Interviewer: The target is an 8-oxo-dGTP diphosphatase from an unclassified Acidobacteriota bacterium, with this sequence: MKSVVVTAAVIERDDHFFVTRRLEGTHLAGTWEFPGGKCEPGEPLIACLAREIDEELGVGCTIGEEIFTIAHDYPDRRIELHFFACTLHGEPTARLGQAMRWAPRHELRQLEFPPADAELIAALTRGHA

The starting design is a 63-residue minibinder: MTREEAERLAEAFRAQARRIIAELAPDDPDQPARTYARYRFRDEDGNPSEIVIEGYDSPRDFR

The two are predicted to dock like this:
Amino acid sequence: MKSVVVTAAVIERDDHFFVTRRLEGTHLAGTWEFPGGKCEPGEPLIACLAREIDEELGVGCTIGEEIFTIAHDYPDRRIELHFFACTLHGEPTARLGQAMRWAPRHELRQLEFPPADAELIAALTRGHA
Amino acid sequence: MTREEAERLAEAFRAQARRIIAELAPDDPDQPARTYARYRFRDEDGNPSEIVIEGYDSPRDFR
């Protein structure tokens, strides 16, 4: 069975969350999301996320615990998404030309996210000053 | 966080992820998927806990 595996990084620094804007020509282009991407065949999850962060942002990272995992099993393929807590080592750059932002925790609700993301952003901003 | 807050957040993560999965899914719109999702959190006492969601992507079609 073929697996399609995607990783994503939930990055917090000094009460700010790092997000990038979806590129033109993609579904929901112009919305903000957590950085990440598809794993290569046989690539370990942590290696994949580190590679994607380097490719997209030109920076190393420490990858922490997996916060959220989801899998969909179709007859001909399995699709998995893995969200990890991450800490960047240094300052990111937009190596793919994507817009990027360190959004303060209290401003996450104000970003243009898909409706499903709004509940996640609200939860992440609860209880922090 | 409370378990109720965690359940809400787990659903929010799942909804976000399903949007991405839809871009990668097979072309057959009626093809069912067995689904599994897990959200890890710290409860009000600081202990590790998790929410697990299992099912099918189109449960009405397979009742």
């Amino acid at each position: 069975m073929k697996s399609v595996v995607v990783t994503a990084a939930v990055i917090e620094r000094d009460d700010h969350f790092f997000v990038t804007r979806r590129l033109e020509g993609t579904h929901l282009a112009g919305t903000w999301e957590f950085p990440g991407g598809k794993c290569e065949p046989g690539e370990p999850l942590i290696a994949c996320l580190a590679r994607e962060i380097d490719e997209e942002l030109g920076v190393g990272c420490t990858i922490g615990e997996e916060i959220f995992t989801i899998a969909h099993d179709y007859p001909d393929r399995r699709i998995e998404l893995h969200f990890f807590a991450c800490t960047l080592h240094g300052e990111p750059t937009a190596r793919l030309g994507q817009a990027m932002r360190w959004a303060p925790r209290h401003e996450l609700r104000q970003l243009e996210f898909p409706p499903a993301d709004a509940e996640l952003i609200a939860a992440l901003t609860r209880g922090h000053a | 966080m409370t378990r109720e807050e965690a359940e809400r957040l787990a659903e929010a993560f799942r909804a976000q992820a399903r949007r991405i999965i839809a871009e990668l899914a097979p072309d057959d719109p009626d093809q069912p998927a067995r689904t599994y999702a897990r959200y890890r959190f710290r409860d009000e006492d600081g202990n590790p806990s998790e929410i697990v969601i299992e099912g099918y992507d189109s449960p009405r079609d397979f009742r």

Where does it sit?

Designer: Its first helix lies across a largely hydrophobic surface that includes the target's F68, I70, L81, F83 and L120. Its first strand pairs with the target's strand from I67 to D73, and the loop between helix and strand passes the target's Y74. All structures and outcomes here are computed predictions, with no experimental check.

Interviewer: With that design as the reference, what does F13M + A17V do?

Designer: Predicted binding is greatly reduced. In the helix, methionine 13 keeps the target's F68 and F83 but trades I67 and L120 for V10 and F34. Valine 17 reaches past the target's I70 to L81 and F83, and the binder shifts. The pair may fit this surface poorly, but neither edit can be blamed alone.

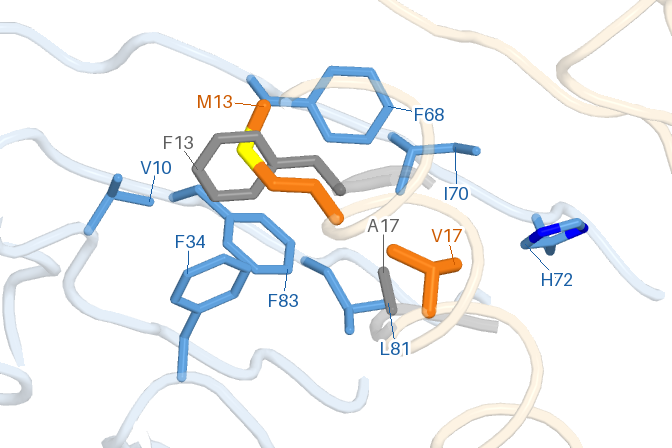
F13M + A17V near the target's F34, F68, I70 and F83, with the old binder overlaid on the new pose, old side chains gray, new ones orange and target residues blue. Here and below, any dashes link polar atoms that lie close in one sampled model; the text goes by what most predictions agree on, which may be fewer bonds.

Interviewer: How about A25H + R34H?

Designer: That mutant comes out far behind in the prediction. In the loop, histidine 25 keeps alanine's contact with the target's Y74, adds R77 and I79, and hydrogen-bonds to D76. Strand position 34 retains its backbone bond to the target's D73. These contacts don't explain the loss.

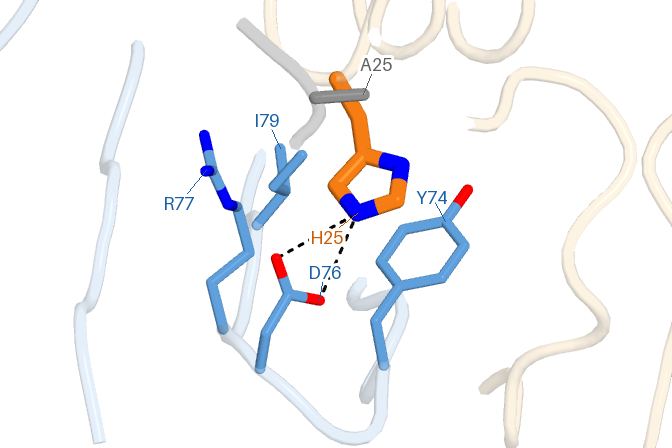
A25H beside the target's Y74, D76, R77 and I79.

Interviewer: And R18H + Q31N?

Designer: Predicted binding is essentially unchanged. Helix position 18 only grazes the target's I70 and H72 with either side chain. In the loop, the shorter asparagine draws back from the target's Y74 and P75, suggesting that glutamine's packing there matters little.

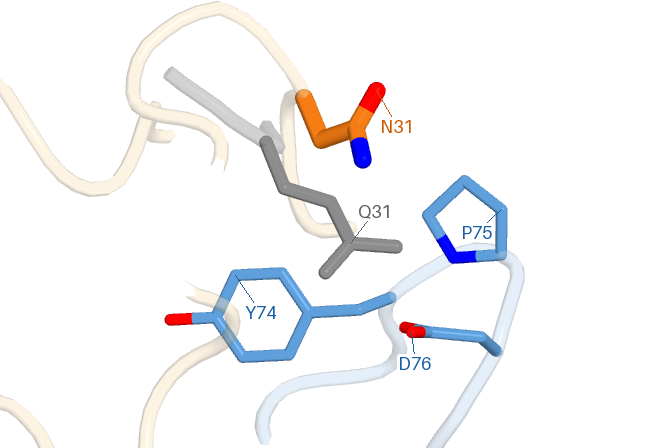
Q31N near the target's Y74, P75 and D76.

Interviewer: What happens with I21V, in the helix?

Designer: Predicted affinity is lower. Isoleucine touches the target's I70, H72, I79 and L81. Valine, one carbon smaller, picks up Y74 but loses I70 and L81, so it probably fills this hydrophobic patch less well.

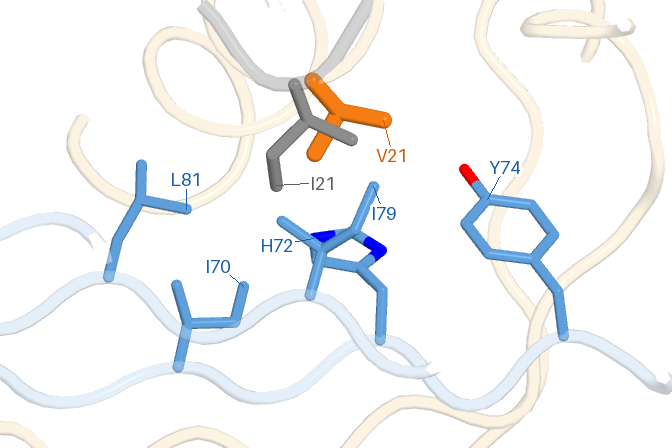
I21V among the target's I70, H72, Y74, I79 and L81.

Interviewer: What about F13V?

Designer: It is expected to hurt. Valine keeps the target's F68 and F83 and finds F34, but gives up I67 and L120. The large ring seems to bridge the target's strands and helix in a way valine cannot.

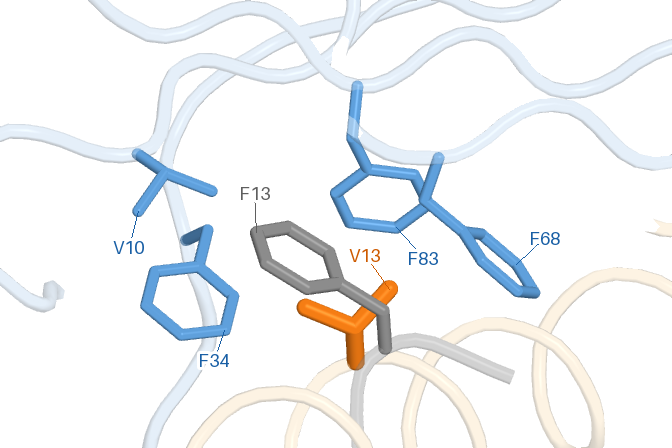
F13V near the target's V10, F34, F68 and F83, with the old binder overlaid on the new pose.

Interviewer: And R14L, one position along?

Designer: The prediction is about level. Arginine and leucine both merely brush the target's F68 and I70, so the new hydrophobic side chain apparently has little to bury itself against.

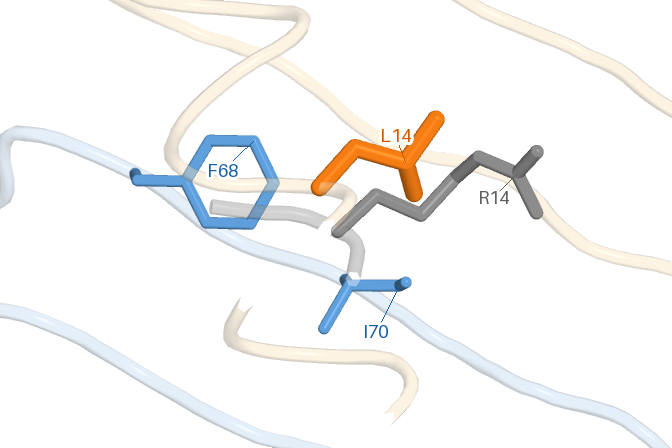
R14L near the target's F68 and I70.

Interviewer: How does R8M fare?

Designer: Predicted affinity stays about the same. This helix arginine has no consistent partner, while methionine rests against the target's R126. That peripheral contact brings no clear benefit, and the starting design remains the reference.

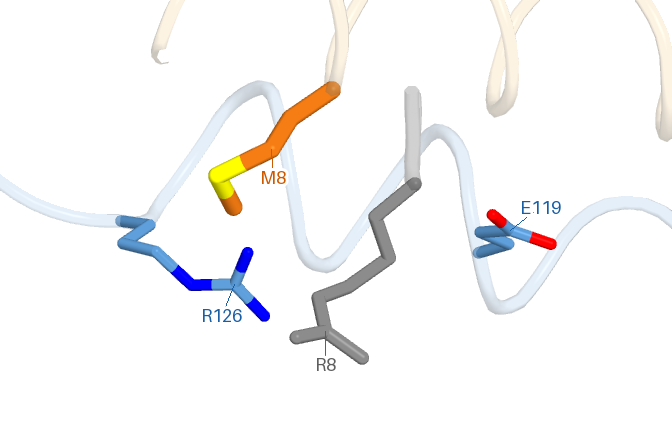
R8M beside the target's E119 and R126.

Interviewer: What does L9F + D28L give?

Designer: Predicted binding is improved, and this mutant becomes the reference. In the binder's helix, leucine 9 touches only the target's A123, whereas phenylalanine also reaches L120, L124, H128 and A129. In the binder's loop, aspartate 28 has no stable partner, but leucine lies against the target's Y74 and R77. Both edits plausibly bury more nonpolar surface, though this mutant cannot divide the credit.

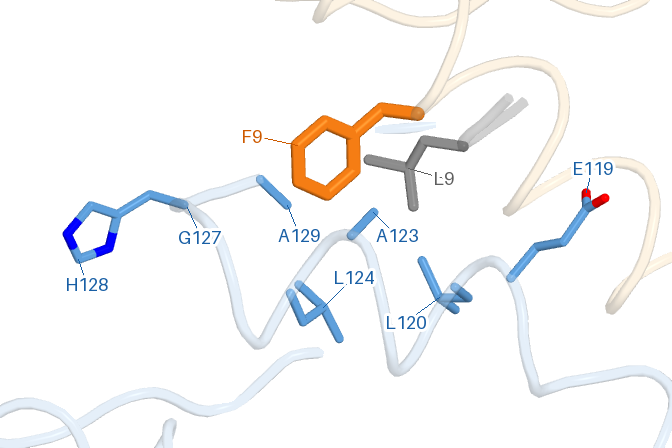
L9F against the target's L120, A123, L124, H128 and A129.

Interviewer: What about S58T on top of that?

Designer: It comes out ahead in the prediction and is carried forward into the reference. Neither side chain at this loop position makes lasting contact with the target. Elsewhere, the binder's P29 gains the target's Y74 and its F62 gains the target's H72, while its L28 leaves R77. The effect may be indirect, through the shape of the binder's loops.

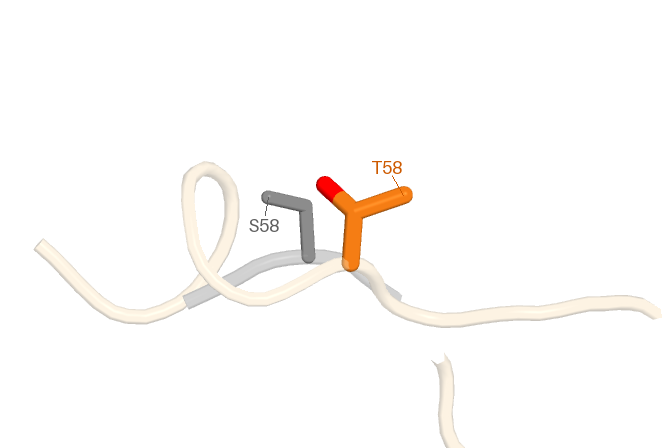
S58T, with no target residue close enough to be drawn.

Interviewer: And Y39L, in the strand?

Designer: By the score, it is far inferior. Tyrosine and leucine both contact the target's I67 and F68, so the partners alone don't explain it. Perhaps the broad ring covers them better or supports the binder's own fold.

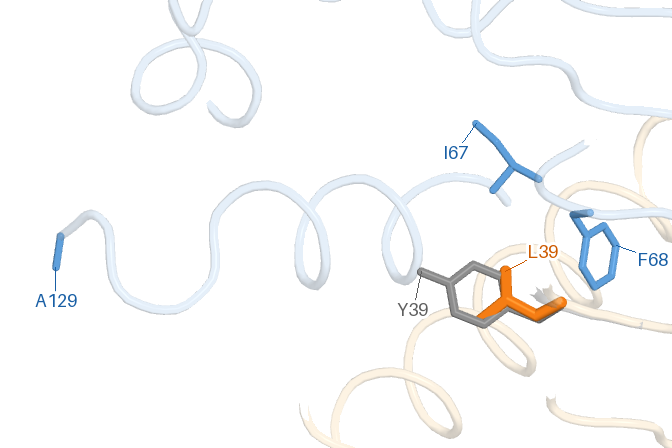
Y39L beside the target's I67, F68 and A129.

Interviewer: What does F13V do in the current reference?

Designer: Predicted affinity is much lower. Valine holds the target's F68 and F83 but loses I67, L120 and A129. The binder moves, and its F9 leaves the target's L120 and A123. In both backgrounds, then, the ring at 13 appears to anchor the helix.

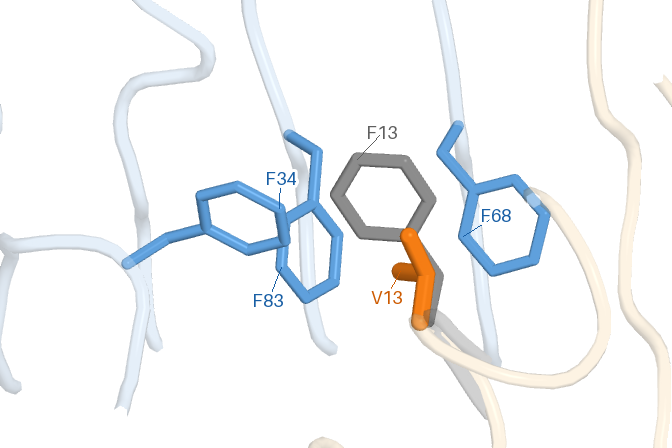
F13V near the target's F34, F68 and F83, with the old binder overlaid on the new pose.

Interviewer: What if the binder's loop gets its aspartate back, with L28D?

Designer: Predicted binding is reduced. Leucine's contact with the target's Y74 disappears, and aspartate finds no regular partner. The pose changes too, taking the binder's F9 off the target's L120 and A123. So leucine 28 contributes in its own right here, probably because it suits the tyrosine ring better than a charged group does.

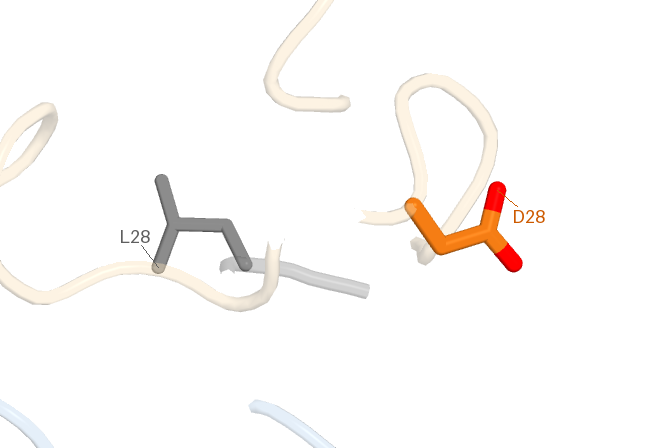
L28D, with the old binder overlaid on the new pose and no target residue close enough to be drawn.

Interviewer: How does A12R turn out?

Designer: It is expected to hurt badly. This helix alanine sits against the target's E119 and L120. Arginine loses both and only skims W32, F34, L111 and E112 in a displaced pose. The nearby glutamate might look like a salt-bridge partner, but there is probably no room for so long a side chain.

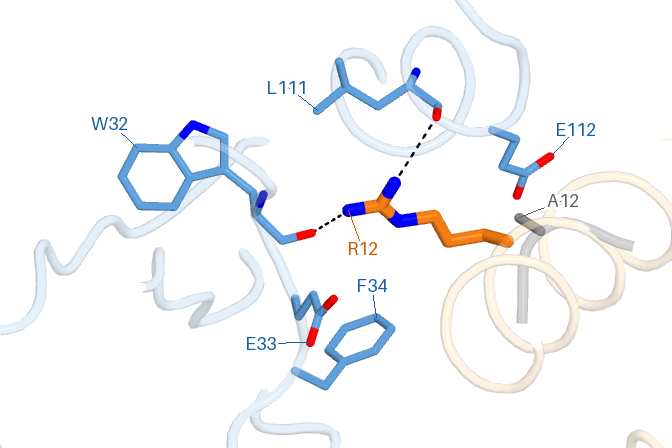
A12R near the target's W32, F34, L111 and E112, with the old binder overlaid on the new pose.

Interviewer: And R8A?

Designer: The prediction puts it far behind. The reference's arginine lies near the target's R126, a like charge, so removing it might seem useful. Instead the binder shifts, alanine meets the target's R109, and the binder's F9 loses L120, A123 and L124. Since methionine is tolerated in the starting design, length may matter more than charge, although the backgrounds differ.

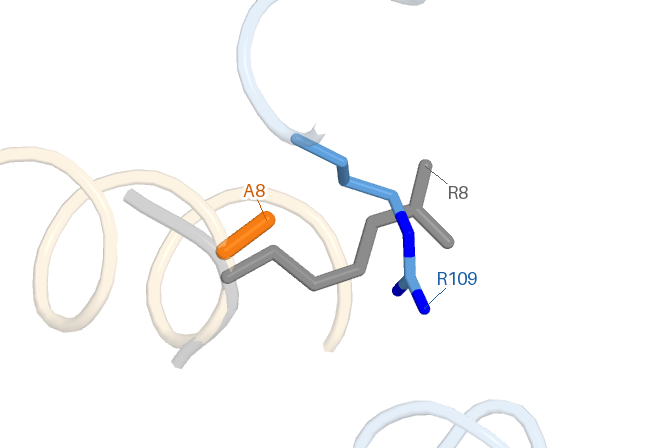
R8A near the target's R109, with the old binder overlaid on the new pose.

Interviewer: What comes of A17P?

Designer: Predicted binding is sharply reduced. Alanine rests on the target's I70, while proline hardly reaches H72. The binder slips, and its A12 leaves the target's E119 and L120. Proline lacks the backbone hydrogen a helix needs, so it likely distorts this one.

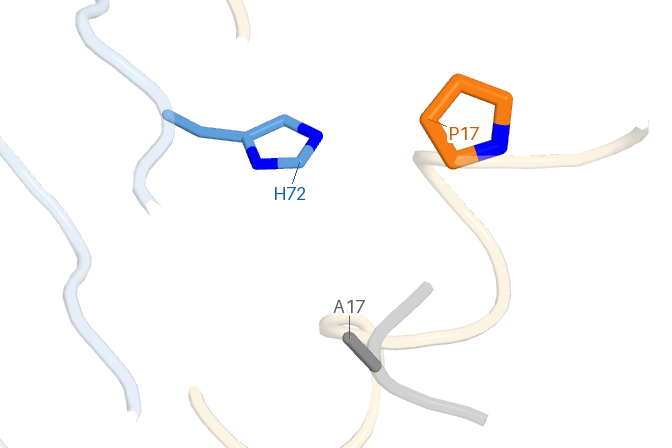
A17P near the target's H72, with the old binder overlaid on the new pose.

Interviewer: And A12R + F13L?

Designer: This mutant is much inferior by the score. Arginine 12 leaves the target's E119 and L120 to touch E112 and hydrogen-bond to the backbone of L108. Leucine 13 keeps the target's F68 and F83 and adds F34, but loses I67, L120 and A129. A12R alone already carries a large predicted penalty, so leucine's share is unclear.

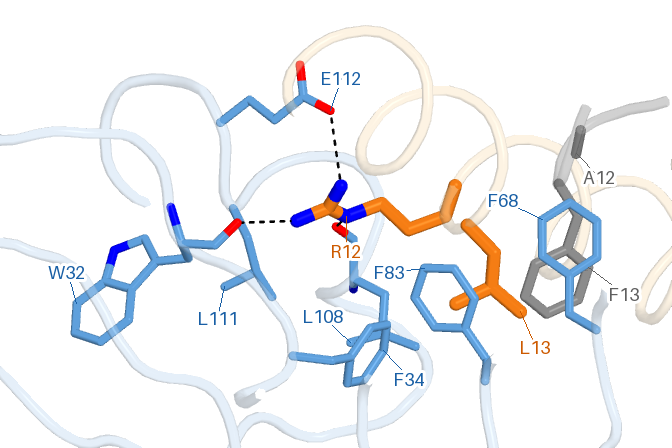
A12R + F13L near the target's F34, F68, F83, L108 and E112.

Interviewer: Which design is best overall?

Designer: The one carrying L9F + D28L + S58T. It is ahead of the start in the prediction, and its interface is modelled with confidence.

Its sequence is: MTREEAERFAEAFRAQARRIIAELAPDLPDQPARTYARYRFRDEDGNPSEIVIEGYDTPRDFR

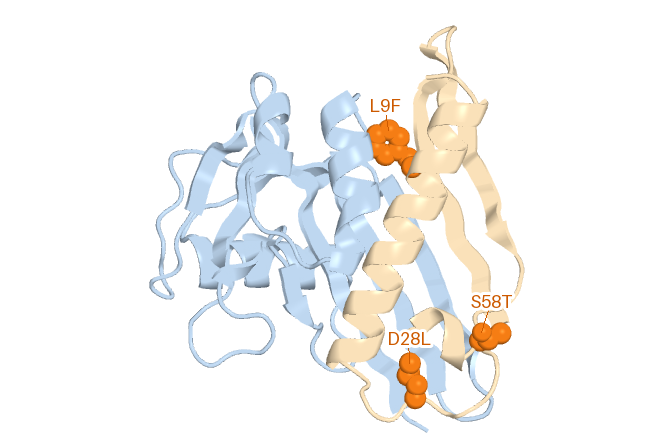
The whole final complex, with the target pale blue, the binder pale orange and side chains that differ from the start as orange spheres.

Interviewer: So what does this target want from a binder?

Designer: The predictions favor a helix with a closely fitted hydrophobic face. That means phenylalanine at binder position 13, spanning the target's F68, F83 and L120, alanines at 12 and 17, and isoleucine at 21 against the target's I79 and L81. Phenylalanine at 9 covers the target's terminal helix, though it is never tested alone. Outside the helix, they favor leucine at 28 on the target's Y74, tyrosine at 39 on its I67 and F68, and threonine at 58.

The best model also retains the strand pairing and polar links from the binder's Q16 and R19 to the target's D117, and from its E23 to the target's R22, none of which these edits test directly. The predictions argue against shrinking binder positions 8, 13, 21 or 39, crowding 12, putting proline at 17 or aspartate at 28, and combining histidines at 25 and 34.